How does a small protein grip a surface that is mostly charged? Our target is a bacterial DNA-binding response regulator, possibly just one domain of it. The site offers arginines, lysines, acidic groups and a histidine around an exposed isoleucine, and a binder has to compete with water for all those polar groups.

Here is the target: MLKKEMDGLEYQNLKINPLEQTVYYFGEEIPLTNREFQLLYLLLKYQGQVFSKRQIYEQITEDGERVDYHTVEITISRIRKKLEAYSGRTDFIITIRGRGYKFRK

And here is our starting minibinder, 91 residues long: QEPYLDLLVVVRDKNGNVVERIEATVFREDPEDFVSLANLGLKEARENGHSYEIFDGDKDPDTAEPILAFRPEDVLSDEEIIKAFKDYLNQ

In silico complex, binder last:
């Protein structure tokens, strides 16, 4: 069985439903692509942990998928833009220069 | 000296309006890393019709010159991209 139950995650008023693959801010859904969702879910699930670009790539791409790993930076940018549109904040995902990304505490 | 170079990619539509800013990081000692980023940008530029400017992330994009810039119609070889990157690093 490859399916598993996933716990919902939340940070303040940001809520993630991993079974539906949906994200809400104050109850309003933020529409994300599958890759954007998987990336945001990874970072919030391990809140405070720094993930390198390569580590993120390995977690959000499928075996045998051939996309440039700089797609990670593009995906982060688009998540940030969407979170800002709903929350007015740009500080959920933090860049650790030269190392990677984390979800803020 | 840091092993990484932080970059800022500024994306503009055909009217010159900024539509996206992308933070990126590349290895200073691996020009192919920069080539990979630039080629991804070139592909997206052709698909979306936008222009791209790649800046040193520690510089102000309003006053600095980009390390590399291209429009949707531009064709750049890997060698041209590597040269732009190496020229910047050697200044």
């Amino acid at each position: 069985m490859l399916k598993k139950e996933m716990d919902g995650l939340e940070y303040q008023n940001l809520k993630i439903n991993p079974l539906e693959q949906t994200v809400y801010y104050f109850g309003e859904e933020i529409p994300l692509t599958n890759r954007e969702f998987q990336l945001l879910y990874l970072l919030l699930k391990y809140q405070g942990q720094v993930f390198s670009k390569r580590q993120i790539y390995e977690q959000i791409t499928e075996d045998g998928e051939r996309v440039d790993y700089h797609t990670v930076e593009i995906t982060i940018s688009r998540i940030r833009k969407k979170l800002e549109a709903y929350s007015g904040r740009t500080d959920f995902i933090i860049t650790i220069r030269g190392r990677g990304y984390k979800f803020r505490k | 000296q840091e092993p990484y170079l932080d970059l800022l990619v500024v994306v503009r539509d055909k009217n010159g309006n900024v539509v996206e800013r992308i933070e990126a990081t590349v290895f200073r000692e691996d020009p192919e890393d920069f080539v990979s980023l630039a080629n991804l940008g070139l592909k997206e530029a052709r698909e979306n019709g936008h222009s791209y400017e790649i800046f040193d992330g520690d510089k102000d994009p309003d006053t600095a010159e980009p390390i590399l810039a291209f429009r949707p119609e531009d064709v750049l070889s890997d060698e041209e991209i590597i040269k732009a990157f190496k020229d910047y690093l050697n200044q």

Every structure and outcome we discuss is a computed prediction, and real binding may differ.

The binder lays its second strand along the target helix carrying Glu73, Ile74 and Ser77, while its first helix covers the target's His70. Acidic binder side chains meet the target's Arg78, Arg80 and Arg97. Each design mutates the best binder so far, which we call the reference, and is compared with it.

## Design 1

We begin with Thr25 to Tyr, Asp33 to Lys and Leu37 to Thr. The Thr25 backbone hydrogen-bonds to the target's Lys53 and Glu73, while Asp33 bonds to its His70 and Leu37 rests against that histidine.

The combination is predicted to be very harmful, and no reliable bound structure emerges. Disturbing the partners of His70 is a plausible cause, but we cannot separate the mutations.

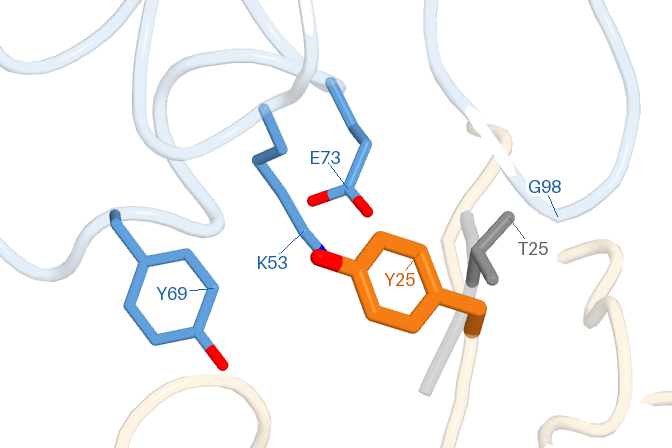
Thr25 to Tyr, overlaid on the reference pose, with the old side chain gray, the new one orange, and target Lys53, Tyr69 and Glu73 blue. Each close-up shows one of several predicted models, with close polar atoms joined by dashes; a bond that most other predictions lack is treated as absent in the text.

## Design 2

Now take Val26 to Asp and Leu37 to Val. From the second strand, Val26 only grazes the target's His70, which Leu37 contacts from the helix.

The modelled interaction gets much weaker, leaving the binder's placement uncertain. Valine is shorter than leucine and less suited to a helix, and the new charge may also unsettle the strand.

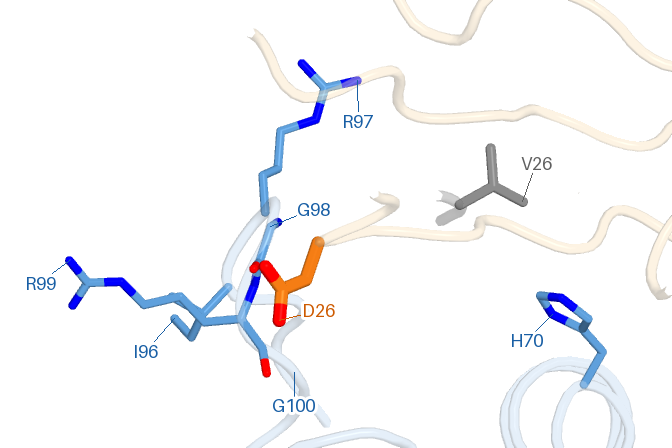
Val26 to Asp, overlaid on the reference pose, near target His70, Arg97 and Gly98.

## Design 3

Here we combine Leu37 to Phe, Leu40 to Ala and Gly57 to His. Both leucines touch the target's His70, and Leu40 also reaches its Asp68 and Ile74. Gly57, in a loop, has no lasting target contact.

This design is far inferior by the score and has no dependable pose. Perhaps alanine leaves a hollow that a neighbouring ring cannot fill.

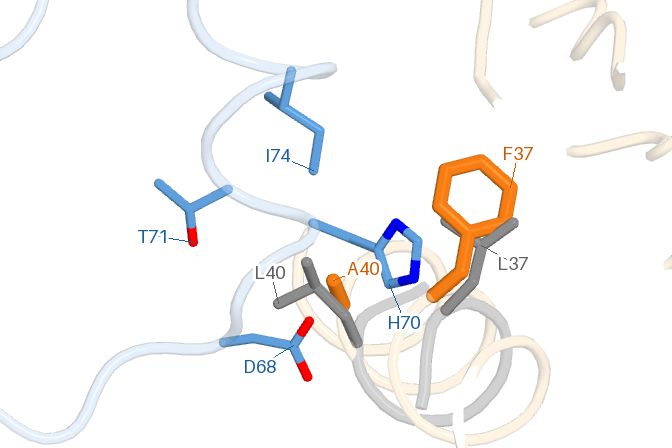
Leu40 to Ala and Leu37 to Phe, with target Asp68, His70 and Ile74.

## Design 4

On the second strand, we try Ala24 to Leu and Val26 to Ala. Ala24 sits against the target's Glu73, and Val26 brushes its His70.

The pair is predicted to be harmless but no real gain, so the reference stays. Leu24 reaches the target's Ile74 as well as Glu73, Ala26 makes no steady contact, and the binder shifts. Its Thr25 gains a hydrogen bond to Glu73, but its Glu20 and Ile22 let go of target Ser77, and Ile22 also leaves Glu73. The gains and losses seem to cancel.

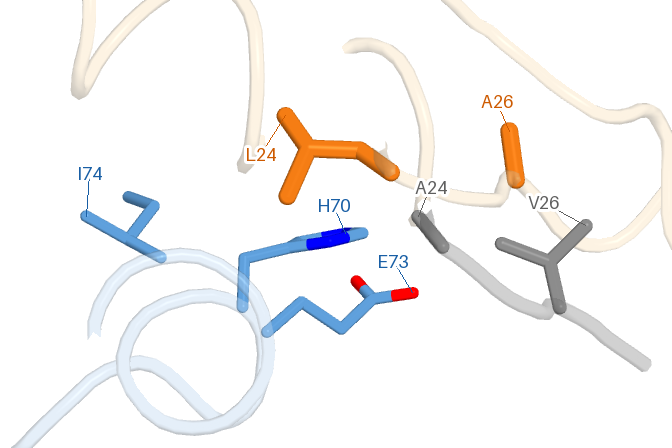
Ala24 to Leu and Val26 to Ala, with target His70, Glu73 and Ile74.

## Design 5

Consider Glu20 to Leu and Glu44 to Gln. Both glutamates form salt bridges with the target's Arg78, and Glu20 also hydrogen-bonds to its Ser77.

This binder is predicted to bind far more weakly, and it cannot be placed with confidence. The likely reason is that Arg78 loses its countercharges from strand and helix at once.

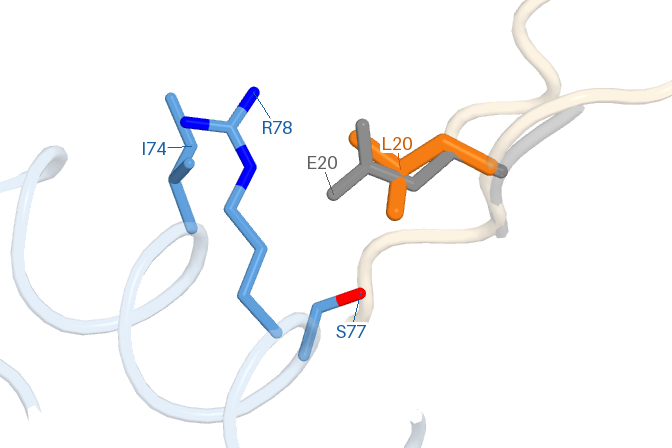
Glu20 to Leu, overlaid on the reference pose, with target Ile74, Ser77 and Arg78.

## Design 6

Next comes a single mutation, Glu2 to Ser, in a loop with no regular target partner.

By the score it is greatly inferior, and no trustworthy complex appears. The contacts do not explain this.

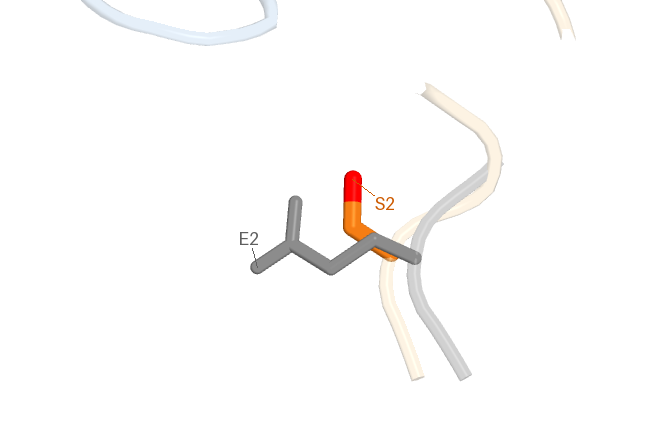
Glu2 to Ser, overlaid on the reference pose, with no target residue close enough to draw.

## Design 7

Another single mutation, Tyr4 to Glu, changes a first-strand residue that makes no steady target contact.

The mutation is predicted to be helpful, and this design becomes the reference. Glu4 has no steady partner either, though the binder's Thr25 gains a hydrogen bond to target Lys53. Extra negative charge may suit this basic site from a distance.

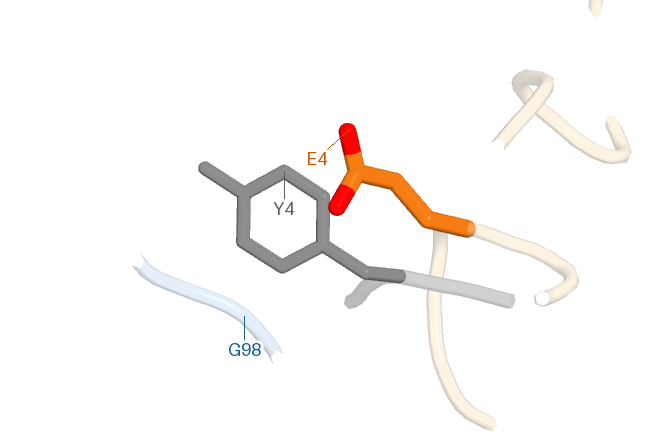
Tyr4 to Glu, with target Gly98.

## Design 8

With Glu4 in place, we make Ile22 to Glu, Glu23 to Asp and Asp33 to Glu. Ile22 lies against the target's Glu73, Ile74 and Ser77. Glu23 pairs with its Arg80 and bonds to its Thr95, and Asp33 bonds to its His70.

The modelled interaction weakens sharply, with no reliable pose to inspect. One suspect is Glu22, which would put an acid beside the target's Glu73.

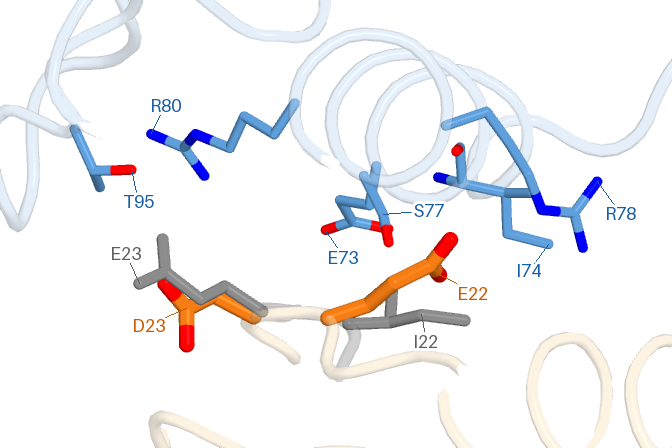
Ile22 to Glu and Glu23 to Asp, overlaid on the reference pose, with target Glu73, Ile74, Arg80 and Thr95.

## Design 9

What about Glu20 to Asp, Arg21 to Tyr and Leu37 to Met? Glu20 engages the target's Ser77 and Arg78, the Arg21 backbone bonds to Ser77, and Leu37 touches target His70.

The design is predicted to bind more weakly. Tyr21 and Met37 preserve the old contacts, but Asp20 keeps only Ser77, and binder Ile22 slips off target Glu73. Aspartate is probably too short to reach Arg78 from here.

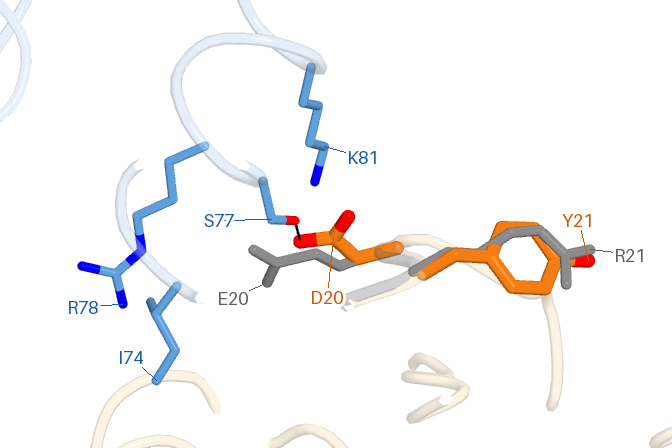
Glu20 to Asp and Arg21 to Tyr, with target Ser77, Arg78 and Lys81.

## Design 10

We turn to Thr25 to Ile and Leu40 to Glu. Thr25 hydrogen-bonds to the target's Lys53 and Glu73, and Leu40 covers its Asp68, His70 and Ile74.

Together they are predicted to be very harmful, and the bound arrangement becomes uncertain. Isoleucine removes a hydroxyl, while glutamate would bring negative charge near Asp68 and the nonpolar Ile74. Either could be costly.

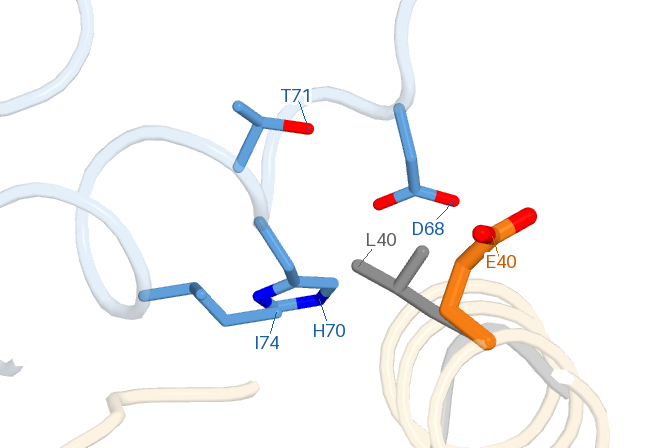
Leu40 to Glu, overlaid on the reference pose, with target Asp68, His70 and Ile74.

## Design 11

This design pairs Glu23 to Asp with Ala24 to Ser. Glu23 holds the target's Arg80 and Thr95, and Ala24 touches its Glu73.

It comes out inferior by the score. Yet both positions keep their partners, Asp23 adds packing against Thr95 and a backbone hydrogen bond to target Tyr101, and Ser24 bonds to Glu73. Binder Ile22, however, loses target Ser77. The new polar contacts may not repay that loss and the cost of shedding water.

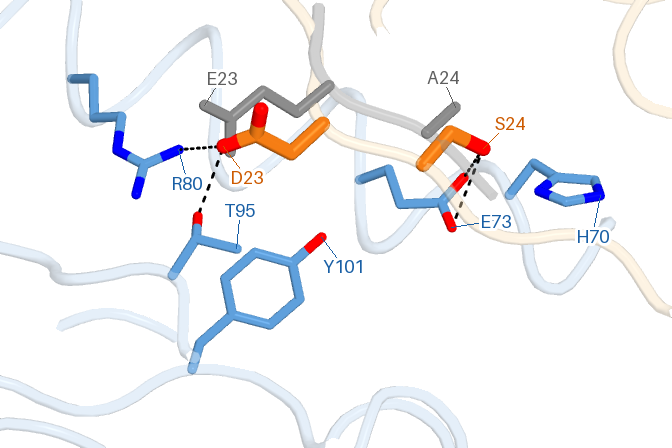
Glu23 to Asp and Ala24 to Ser, with target Glu73, Arg80, Thr95 and Tyr101.

## Design 12

In the first helix, we try Ser36 to Lys and Gly41 to Leu. Ser36 hydrogen-bonds to the target's Asp68, while Gly41 has no consistent target contact.

The modelled interaction gets much stronger, and both mutations enter the reference. Lys36 lies against Asp68, and Leu41 just skims target Ile74. Binder Asp6 picks up packing against target Arg97, while binder Ile22 loses it with target Glu73 and Ile74. Lysine may complement Asp68 even without a salt bridge, and replacing glycine may steady the helix, but we cannot credit either alone.

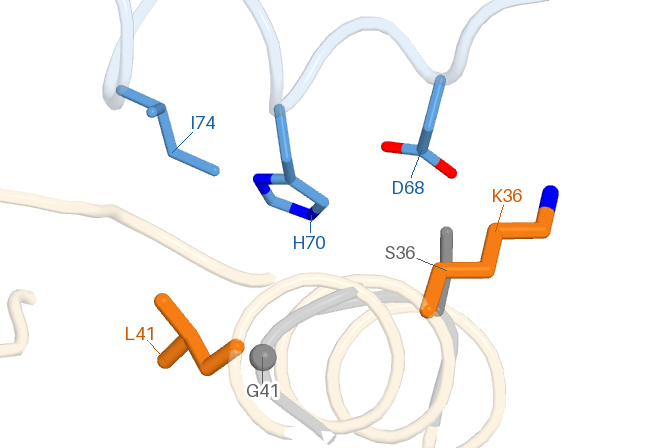
Ser36 to Lys and Gly41 to Leu, with target Asp68, His70 and Ile74.

## Design 13

Now look at Ala24 to Lys, where the alanine sits against the target's Glu73.

This version is predicted to bind much more weakly, with no convincing pose. Size alone is an unlikely explanation, since leucine is tolerated in design 4. Perhaps lysine's charge is enclosed where it cannot pair with Glu73.

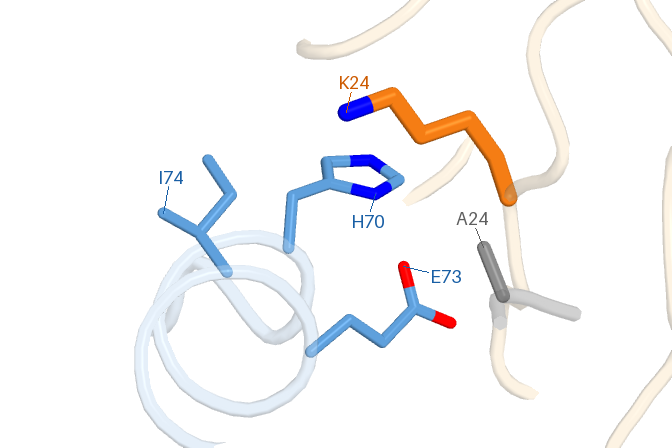
Ala24 to Lys, with target His70, Glu73 and Ile74.

## Design 14

Here the mutations are Val26 to Ala, Leu41 to Arg and Asp58 to Lys. Val26 and Leu41 lightly touch the target's His70 and Ile74 respectively, and Asp58, in a loop, forms a salt bridge with its Arg97.

The result is far inferior by the score, and its placement is unreliable. Lys58 could repel Arg97, and Arg41 may fit poorly beside Ile74.

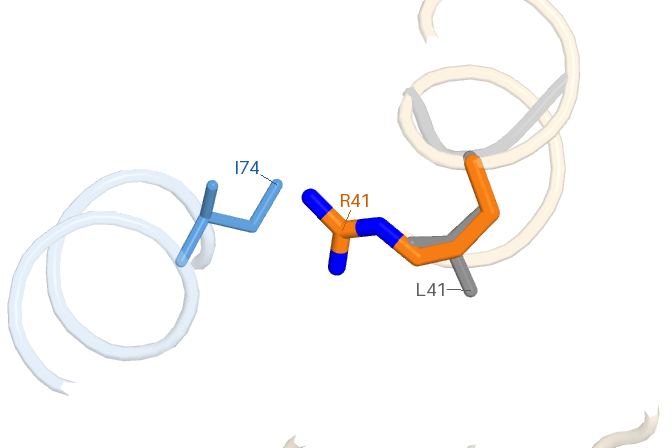
Leu41 to Arg, overlaid on the reference pose, with target Ile74.

## Design 15

We move to Glu32 to Asn, in the first helix, and Pro61 to Glu, in a loop. Neither original residue steadily touches the target.

The pair is predicted to be harmful. The replacements find no steady partners either, so the contacts offer no explanation.

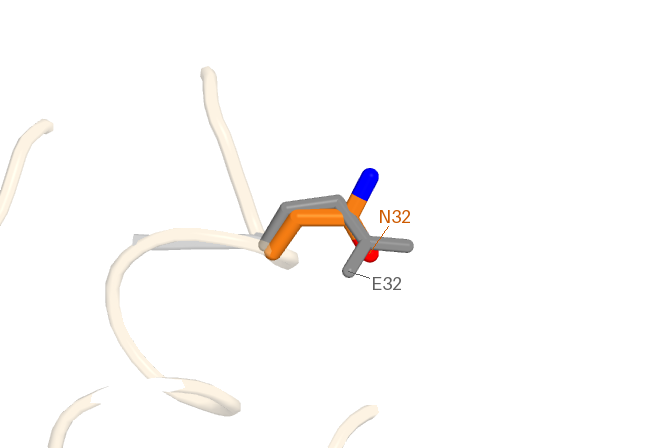
Glu32 to Asn, with no target residue near enough to show.

## Design 16

Take Arg12 to Lys, Phe27 to Glu and Glu44 to Asp. The first two are strand positions without lasting target contacts, while Glu44 pairs with the target's Arg78.

The modelled interaction is essentially unchanged, and we keep the reference. Lys12 and Glu27 stay out of the interface, and Asp44 retains the salt bridge, suggesting that a shorter acid suffices here.

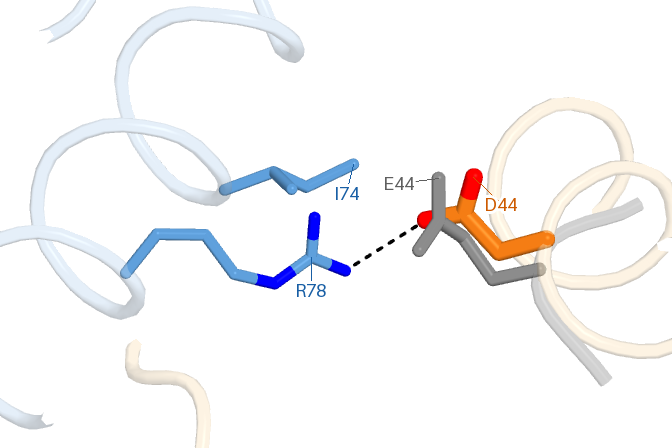
Glu44 to Asp, with target Ile74 and Arg78.

## Design 17

Now we combine Glu2 to Ser, Thr25 to Ser and Glu53 to Lys, which lies on the third strand. Only Thr25 steadily contacts the target, through its Lys53 and Glu73.

The design is predicted to bind more tightly and becomes the reference. Ser25 keeps threonine's hydrogen bonds, Ser2 and the binder's new Lys53 have no steady partners, and binder Leu40 leaves target Asp68. These contacts do not explain the gain. Notice that Glu2 to Ser alone is predicted to be very harmful in design 6, so its effect may depend on the surrounding sequence.

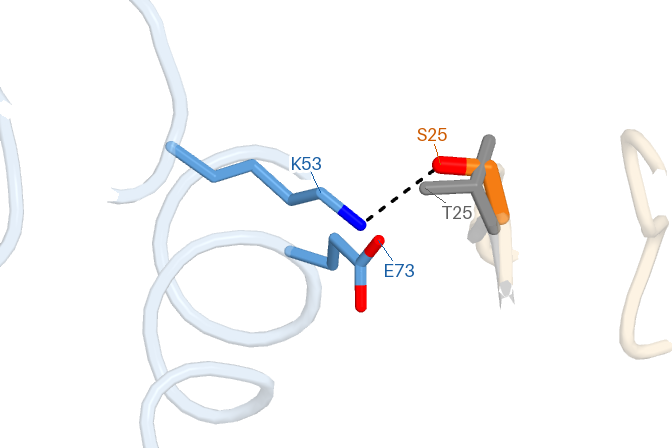
Thr25 to Ser, with target Lys53 and Glu73.

## What the predictions favor

Design 17 is our best overall, far superior to the start by the score. It carries Glu2 to Ser, Tyr4 to Glu, Thr25 to Ser, Ser36 to Lys, Gly41 to Leu and Glu53 to Lys.

Here is its sequence: QSPELDLLVVVRDKNGNVVERIEASVFREDPEDFVKLANLLLKEARENGHSYKIFDGDKDPDTAEPILAFRPEDVLSDEEIIKAFKDYLNQ

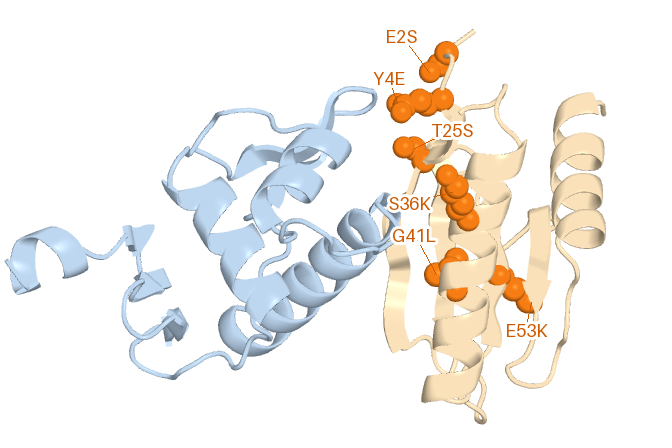
The whole final complex, with the target pale blue, the binder pale orange, and side chains that differ from the start as orange spheres.

So what does this target want? The predictions favor a strand whose backbone, at binder positions 19, 21 and 25, hydrogen-bonds to the target, with acids facing the target's arginines. Glu20 and Glu44 meet Arg78, Glu23 meets Arg80, and Asp6 and Asp58 meet Arg97. Glutamate appears preferable at 20 and 23, while either acid seems to serve at 44.

In the middle, they favor nonpolar binder side chains. In the final complex, Ile22 again covers the target's Ile74 along with its Ser77, Leu37 covers its His70 beside the hydrogen-bonding Asp33, and Leu40 spans His70 and Ile74. Binder position 24 suits alanine and position 25 a small hydroxyl side chain, while Lys36 with Leu41 gives the largest predicted gain.

The predictions argue against removing or reversing the arginine-facing charges, putting charge at binder positions 22, 24 or 40, and shrinking Leu37 or Leu40. Of these warnings, only the one about lysine at 24 rests on a mutation made alone.